Interviewer: The site is a helical surface of the cellobiose-specific IIA component of a phosphotransferase system from Entomoplasmatales. Its charged and polar side chains are interspersed with leucines and isoleucines, so a binder must cover greasy patches without stranding charges away from water. Ours is a nanobody, numbered sequentially along its chain.

Target: MNEKIINVSMELIATAGTAKSMALSAITIAQKKNKKKALEMLSEAKLELNKVHNIHGDLIAQEAGGEKLDISLLFVHSQDHLTSAIIIIDLAEHLINLYTN

Starting nanobody: QVQLQESGGGLVQPGGSLRLSCAASGFLIKAYNMGWFRQAPGKEREFVAASRGGDGKTNYADSVKGRFTISTDNAKNTVYLQMNSLNSGDTAVYYCAAQQPYRFSVYVPSEYQYWGQGTQVTVSS

Designer: Every structure and binding effect here is computed, and none is measured. Each design is compared with the parent, the best one so far.

Interviewer: Characterise the effect of Y32R+F104Y on binding.

Designer: Predicted binding suffers badly. In the parent, CDR1's Tyr32 packs against and hydrogen-bonds to the target's Lys46 and Glu93, while CDR3's Phe104 grazes the target's His53. The variant has no reliable pose. Arginine may be unwelcome beside the lysine, but either mutation could be responsible.

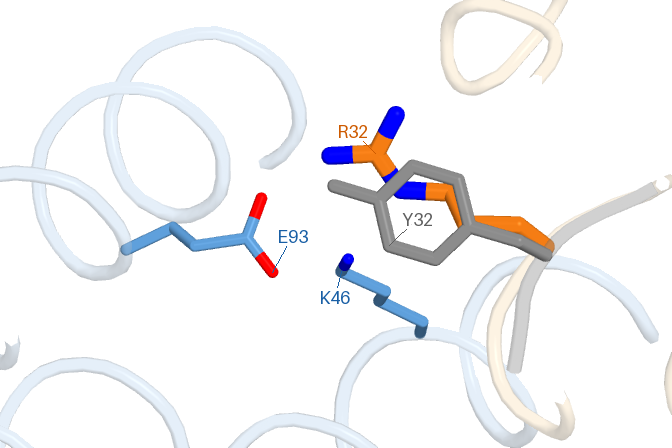
Y32R overlaid on the parent's pose near Lys46 and Glu93, with the old side chain gray, the new orange and target residues blue. These views use one predicted model apiece and draw its polar contacts as dashes; the discussion ignores those that don't recur across predictions.

Interviewer: Does Y102W+F104R improve affinity?

Designer: Yes, predicted affinity rises sharply, and this becomes the parent. CDR3's Tyr102 packs on the target's Leu49 and Ile86 and hydrogen-bonds to Asp90. Trp102 instead lies against Lys46, His53 and Ile86, its backbone bonding to Asn50. Arg104 only brushes the target's Asn54 and Gly57. Elsewhere, the binder's Tyr114 gains a hydrogen bond to Glu93, while other packing on Lys46 recedes. The broader ring plausibly covers this surface better, though the mutations share the credit.

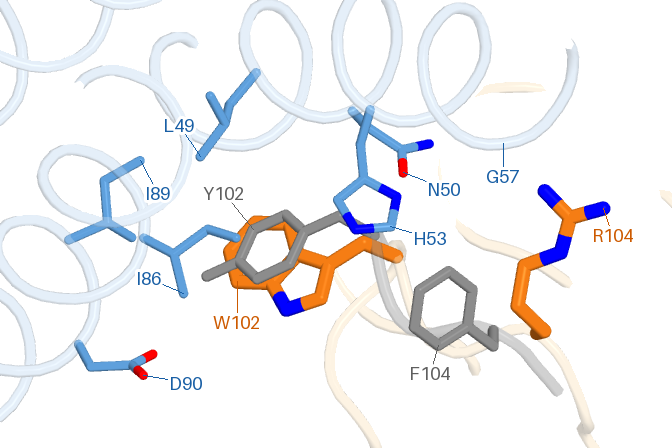
Y102W+F104R with the target's Asn50, His53, Gly57, Ile86 and Asp90.

Interviewer: Is W102Y+R103G likely to hurt the interaction?

Designer: Yes, it is predicted to hurt. Tyrosine regains the target's Leu49 and Asp90 but leaves Lys46, and its backbone bond moves from Asn50 to His53. The binder's Arg103 has no stable contact to lose, though glycine there might loosen the loop.

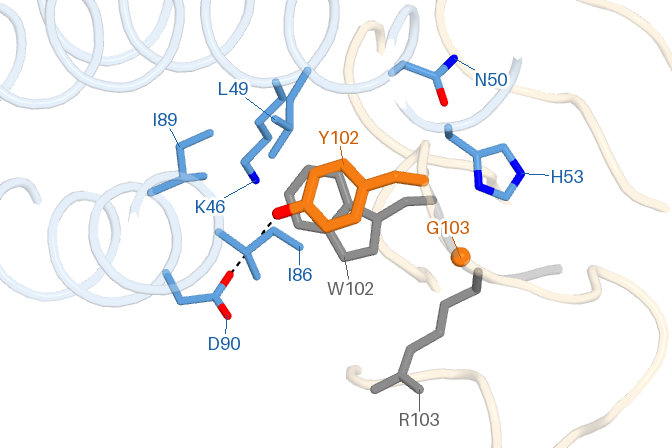
W102Y+R103G with the target's Lys46, Leu49, His53, Ile86 and Asp90.

Interviewer: Would G54S+W102Y weaken the binder's grip?

Designer: Yes, severely, in the prediction. CDR2's Gly54 sits at the edge of the target's Leu47, and the variant finds no dependable placement. Tyr102 is compatible with a pose in earlier designs, so I suspect the serine.

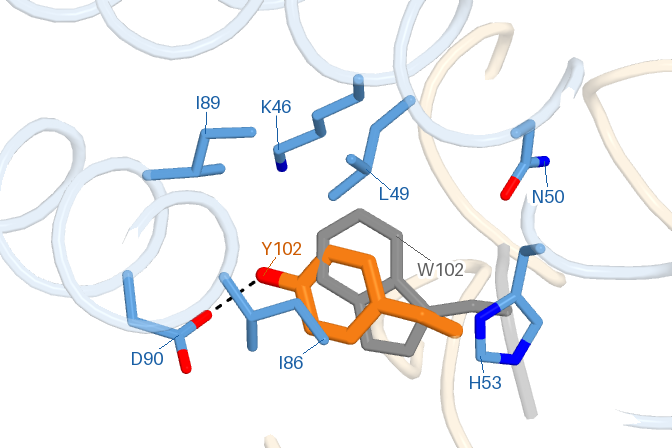
W102Y with the target's Lys46, His53, Ile86 and Asp90.

Interviewer: What is the effect of A31Y?

Designer: Strongly unfavourable for predicted binding. CDR1's Ala31 nestles against the target's Ser43 and Lys46, and with tyrosine no convincing complex emerges. A space that suits a methyl group probably cannot hold a ring.

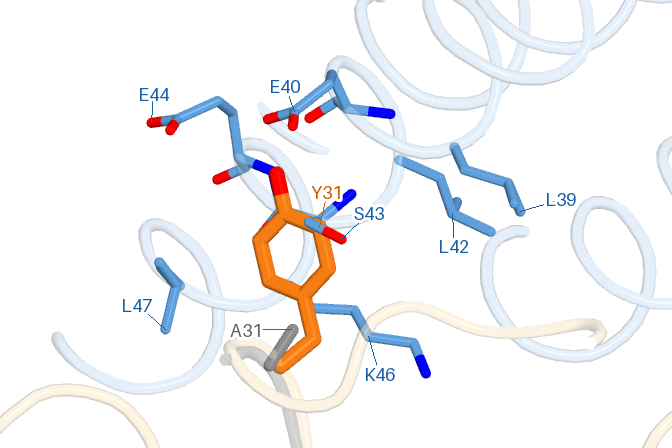
A31Y overlaid on the parent's pose beside the target's Ser43, Lys46 and Leu47.

Interviewer: Does affinity improve with Y32W+P101V?

Designer: Yes, computed affinity improves, and both mutations carry forward. Trp32 keeps tyrosine's packing on the target's Glu93 but loses its hydrogen bonds. In CDR3, Val101 rests on the target's Asn50, as proline does. The gains lie nearby: the binder's Ala31 backbone bonds to Lys46, and Trp102 reaches Ile89. The loops may settle more snugly, though I cannot say which mutation allows it.

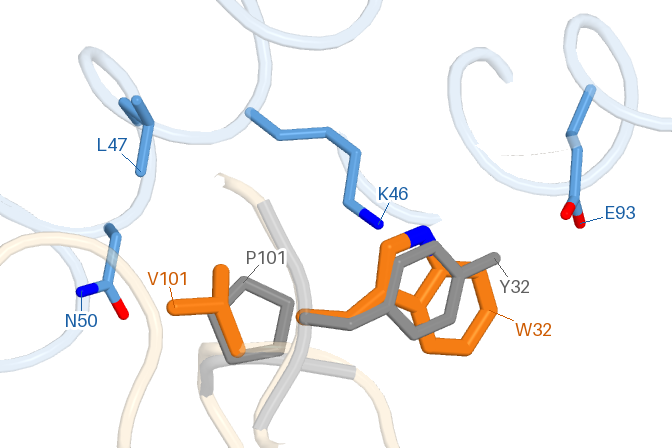
Y32W+P101V with the target's Lys46, Asn50 and Glu93.

Interviewer: Is V101I+W102Y likely to do harm?

Designer: No, the modelled interaction stays about the same, so the parent stands. Ile101 adds the target's Lys46 to its Asn50 contact. Tyr102 gives up Lys46 and Ile89 but hydrogen-bonds to Asp90, and the binder's Ala31 slips off Leu47. Gains and losses may simply cancel.

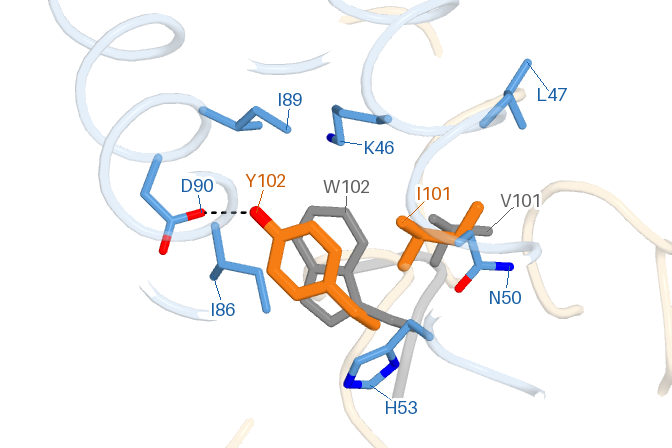
V101I+W102Y with the target's Lys46, Asn50, Ile89 and Asp90.

Interviewer: Would A31I+G54D hurt the grip?

Designer: Yes, predicted binding is far weaker, with no trustworthy pose. The parent's Ala31 fits against the target's Ser43, Lys46 and Leu47, and its Gly54 also borders Leu47. Branched bulk could crowd the helix, and aspartate would bring charge near a greasy side chain. Either might suffice.

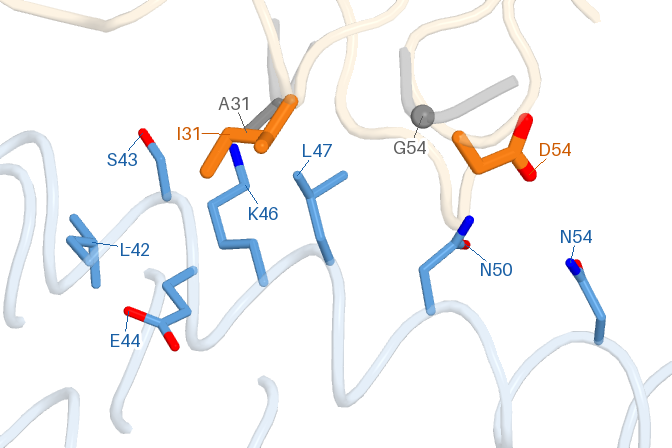
A31I+G54D overlaid on the parent's pose near the target's Ser43, Lys46 and Leu47.

Interviewer: Characterise L28R+Y114L.

Designer: Very unfavourable: predicted binding drops and the pose becomes uncertain. CDR1's Leu28 packs on the target's Leu39 and Glu40, whereas CDR3's Tyr114 now only skims Glu93 and His94. Losing the leucine pairing is a plausible cause, but it isn't tested alone.

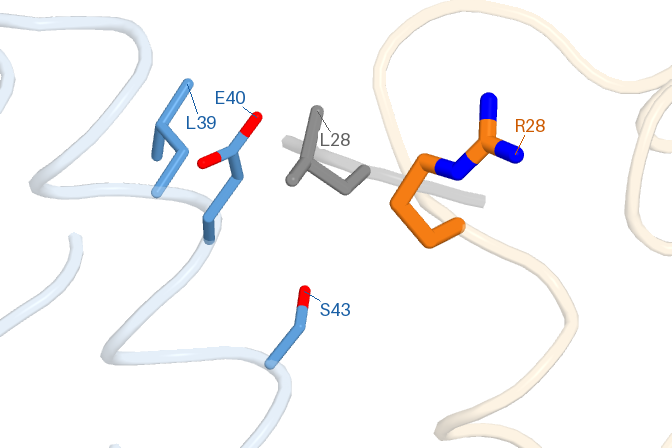
L28R with the target's Leu39, Glu40 and Ser43.

Interviewer: Does W32H+Q113H raise affinity?

Designer: No, predicted affinity is about steady, and neither mutation is kept. His32 replaces tryptophan's packing with hydrogen bonds to the target's Lys46 and Glu93. CDR3's His113, like the glutamine, hardly reaches the target. The binder's Val101 and Tyr114 gain some packing, but Ala31 loses its backbone bond. Hydrogen bonds may bring little net reward where water is already a good partner.

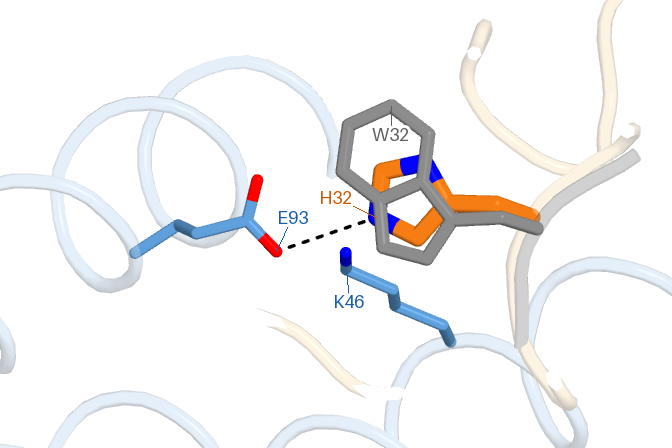
W32H with the target's Lys46 and Glu93.

Interviewer: Is R104F likely to hurt?

Designer: Yes, a loss is predicted. The binder's Arg104 only skirts the target's Asn54 and Gly57, and phenylalanine makes no lasting contact. Such light contact explains little, but the target's Asp58 is nearby, so positive charge may matter.

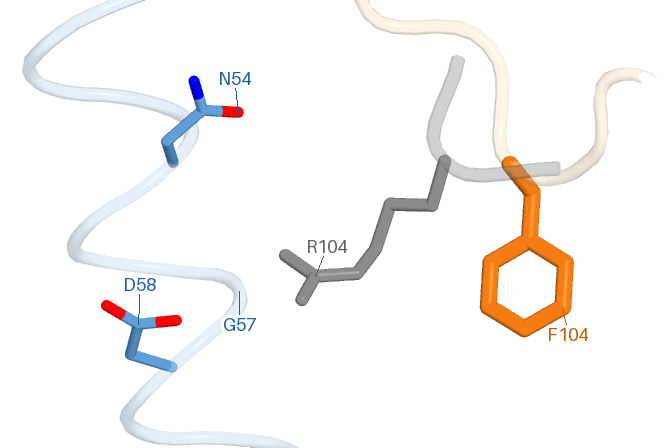
R104F with the target's Asn54, Gly57 and Asp58.

Interviewer: Would G54E loosen the binder's hold?

Designer: Yes, the expected loss is large, and no credible pose remains. This isolates the binder's position 54, where glycine scarcely meets the target's Leu47. Glutamate may add unwelcome bulk or charge, or the loop may need a backbone shape that comes easily to glycine.

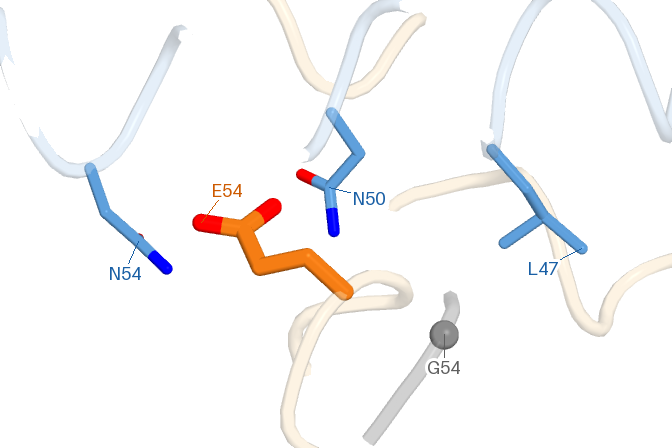
G54E with the target's Leu47, Asn50 and Asn54.

Interviewer: How does F27P+G54F affect binding?

Designer: Predicted binding suffers heavily, without a settled pose. CDR1's Phe27 lightly touches the target's Leu39 and Glu93, and proline could distort that loop. Phenylalanine at 54 is uncharged but bulky, so crowding near the target's Leu47 is another candidate.

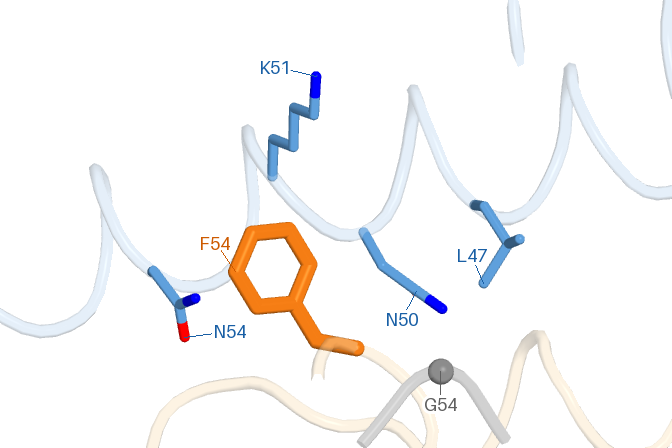
G54F with the target's Leu47, Asn50, Lys51 and Asn54.

Interviewer: Is affinity higher with A31T+Y114L?

Designer: No, computed affinity falls steeply, and the placement is unreliable. Even threonine may be too large for alanine's niche against the target's Ser43, Lys46 and Leu47. However, the binder also loses Tyr114's light contact with Glu93 and His94, so the cause stays open.

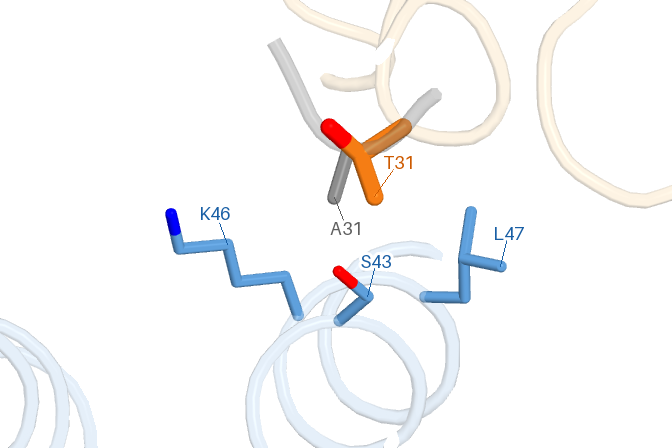
A31T with the target's Ser43, Lys46 and Leu47.

Interviewer: Is Y114K likely to harm the interaction?

Designer: No, it is predicted to help, and it becomes the parent. Where tyrosine merely grazes the target's Glu93, Lys114 forms a salt bridge with it, although the binder's Trp32 stops packing there. A flexible, positive side chain appears to suit this acid, which leucine could not pair with.

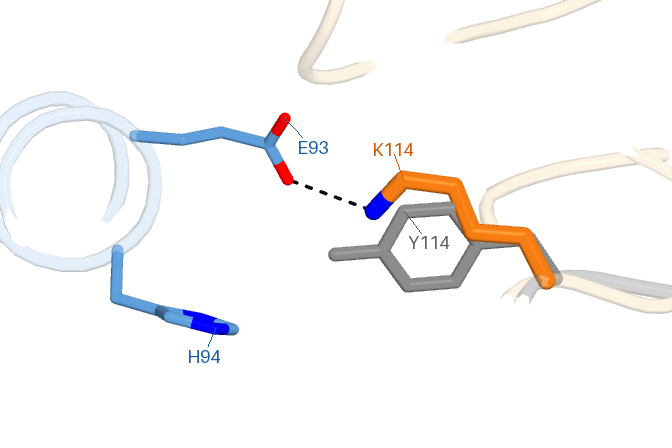
Y114K with the target's Glu93 and His94.

Interviewer: Would A31K hurt the grip?

Designer: Yes, modelled binding weakens drastically, leaving no clear pose. Alanine's close packing and backbone bond to the target's Lys46 are no longer assured. Repulsion between lysines is possible, but neutral tyrosine fares poorly too, so size is the simpler inference.

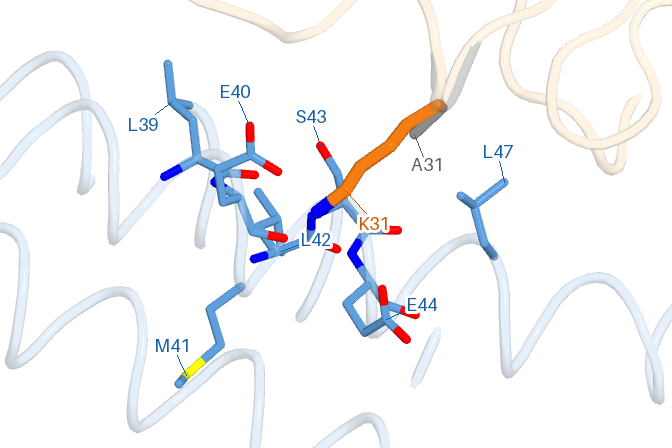
A31K overlaid on the parent's pose near the target's Glu40, Ser43, Glu44 and Leu47.

Interviewer: Describe the effect of L28V+G53R.

Designer: It is highly unfavourable for predicted binding, and the complex is poorly defined. Valine may be too short to copy leucine's packing on the target's Leu39 and Glu40. Meanwhile, arginine adds bulk and charge where CDR2's Gly53 just meets the target's Leu47. Their effects cannot be separated.

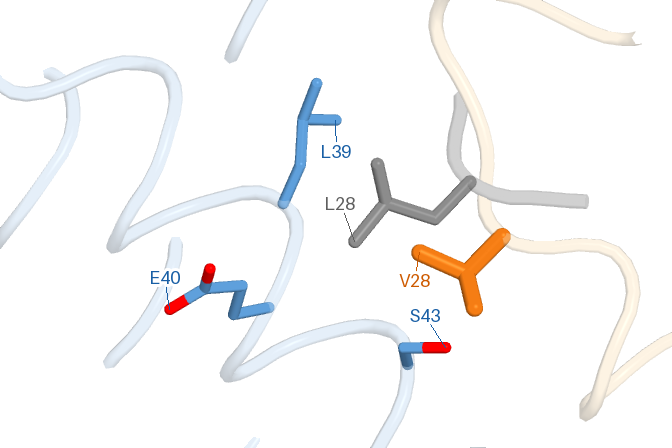
L28V with the target's Leu39, Glu40 and Ser43.

Interviewer: Does Q100R+R104E improve affinity?

Designer: No, predicted affinity drops greatly. In the present parent, Arg104 forms a salt bridge with the target's Asp58, packs on Gly57 and hydrogen-bonds to the Asn54 backbone. Glu104 retains only a faint touch on Gly57, probably repelled by the acid. In CDR3, Gln100 hydrogen-bonds to the target's Lys46 and Asp90; Arg100 makes a salt bridge to Asp90 but abandons Lys46, as does the binder's Ala31 backbone bond. Glutamine's amide can both donate and accept hydrogen bonds, whereas arginine's side chain only donates.

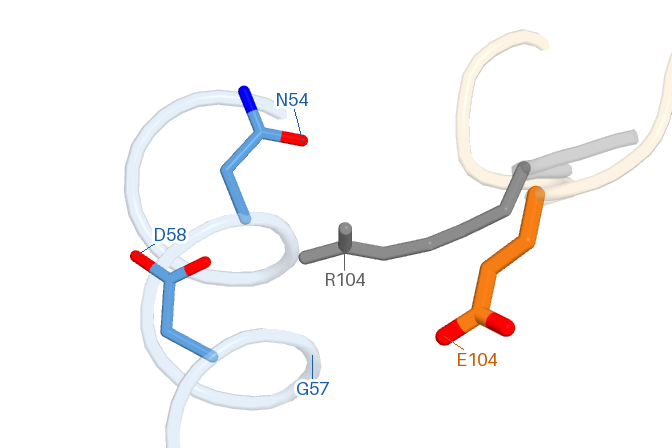
R104E with the target's Asn54, Gly57 and Asp58.

Interviewer: Is G54T+R104H likely to hurt?

Designer: Yes, the prediction is worse. His104, shorter and mostly neutral, keeps none of arginine's contacts, which could explain the decline even though the binder's Trp102 gains the target's Leu49. Thr54 brushes the target's Leu47 and Asn50 and a pose survives, so a side chain there is not impossible.

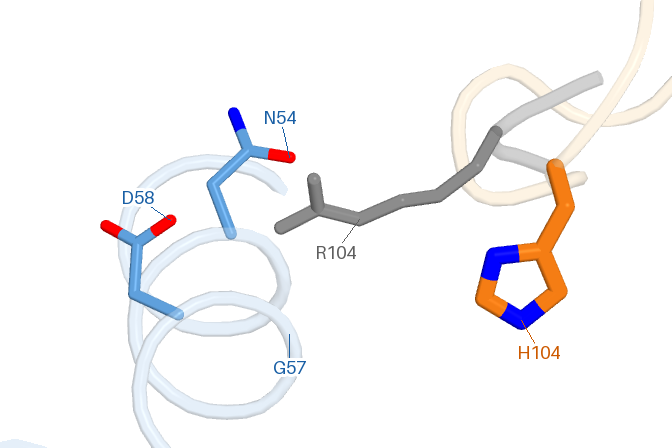
R104H with the target's Asn54, Gly57 and Asp58.

Interviewer: Which design is best overall?

Designer: The one carrying Y32W+P101V+Y102W+F104R+Y114K. It is predicted to bind far better than the start, with a confidently modelled interface.

Final nanobody: QVQLQESGGGLVQPGGSLRLSCAASGFLIKAWNMGWFRQAPGKEREFVAASRGGDGKTNYADSVKGRFTISTDNAKNTVYLQMNSLNSGDTAVYYCAAQQVWRRSVYVPSEYQKWGQGTQVTVSS

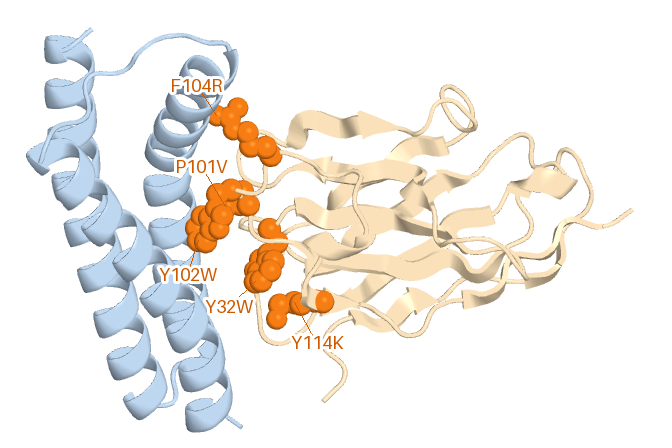
The final complex, with the target pale blue, the binder pale orange and side chains that differ from the start as orange spheres.

Interviewer: What does this target want from a binder?

Designer: The predictions favor a broad aromatic ring at binder position 102, covering the target's Lys46, His53, Ile86 and Ile89, with positive partners for its acids: Arg104 for Asp58, Lys114 for Glu93 and the original, untested Lys30 for Glu40. The binder's Gln100 links Lys46 with Asp90, and Val101 lends a modest hydrophobic side chain to Asn50. In CDR1, Leu28 covers the target's Leu39, little Ala31 fits against the helix, and the Gly26 backbone bonds to Asn97. Position 32 accepts tryptophan or histidine.

They argue against enlarging the binder's Ala31 or removing the positive charge at 104. Every design replacing Gly54 also fares worse, although only glutamate is tested alone. Keeping Leu28 and Gly53 looks prudent, on the weaker evidence of paired mutations.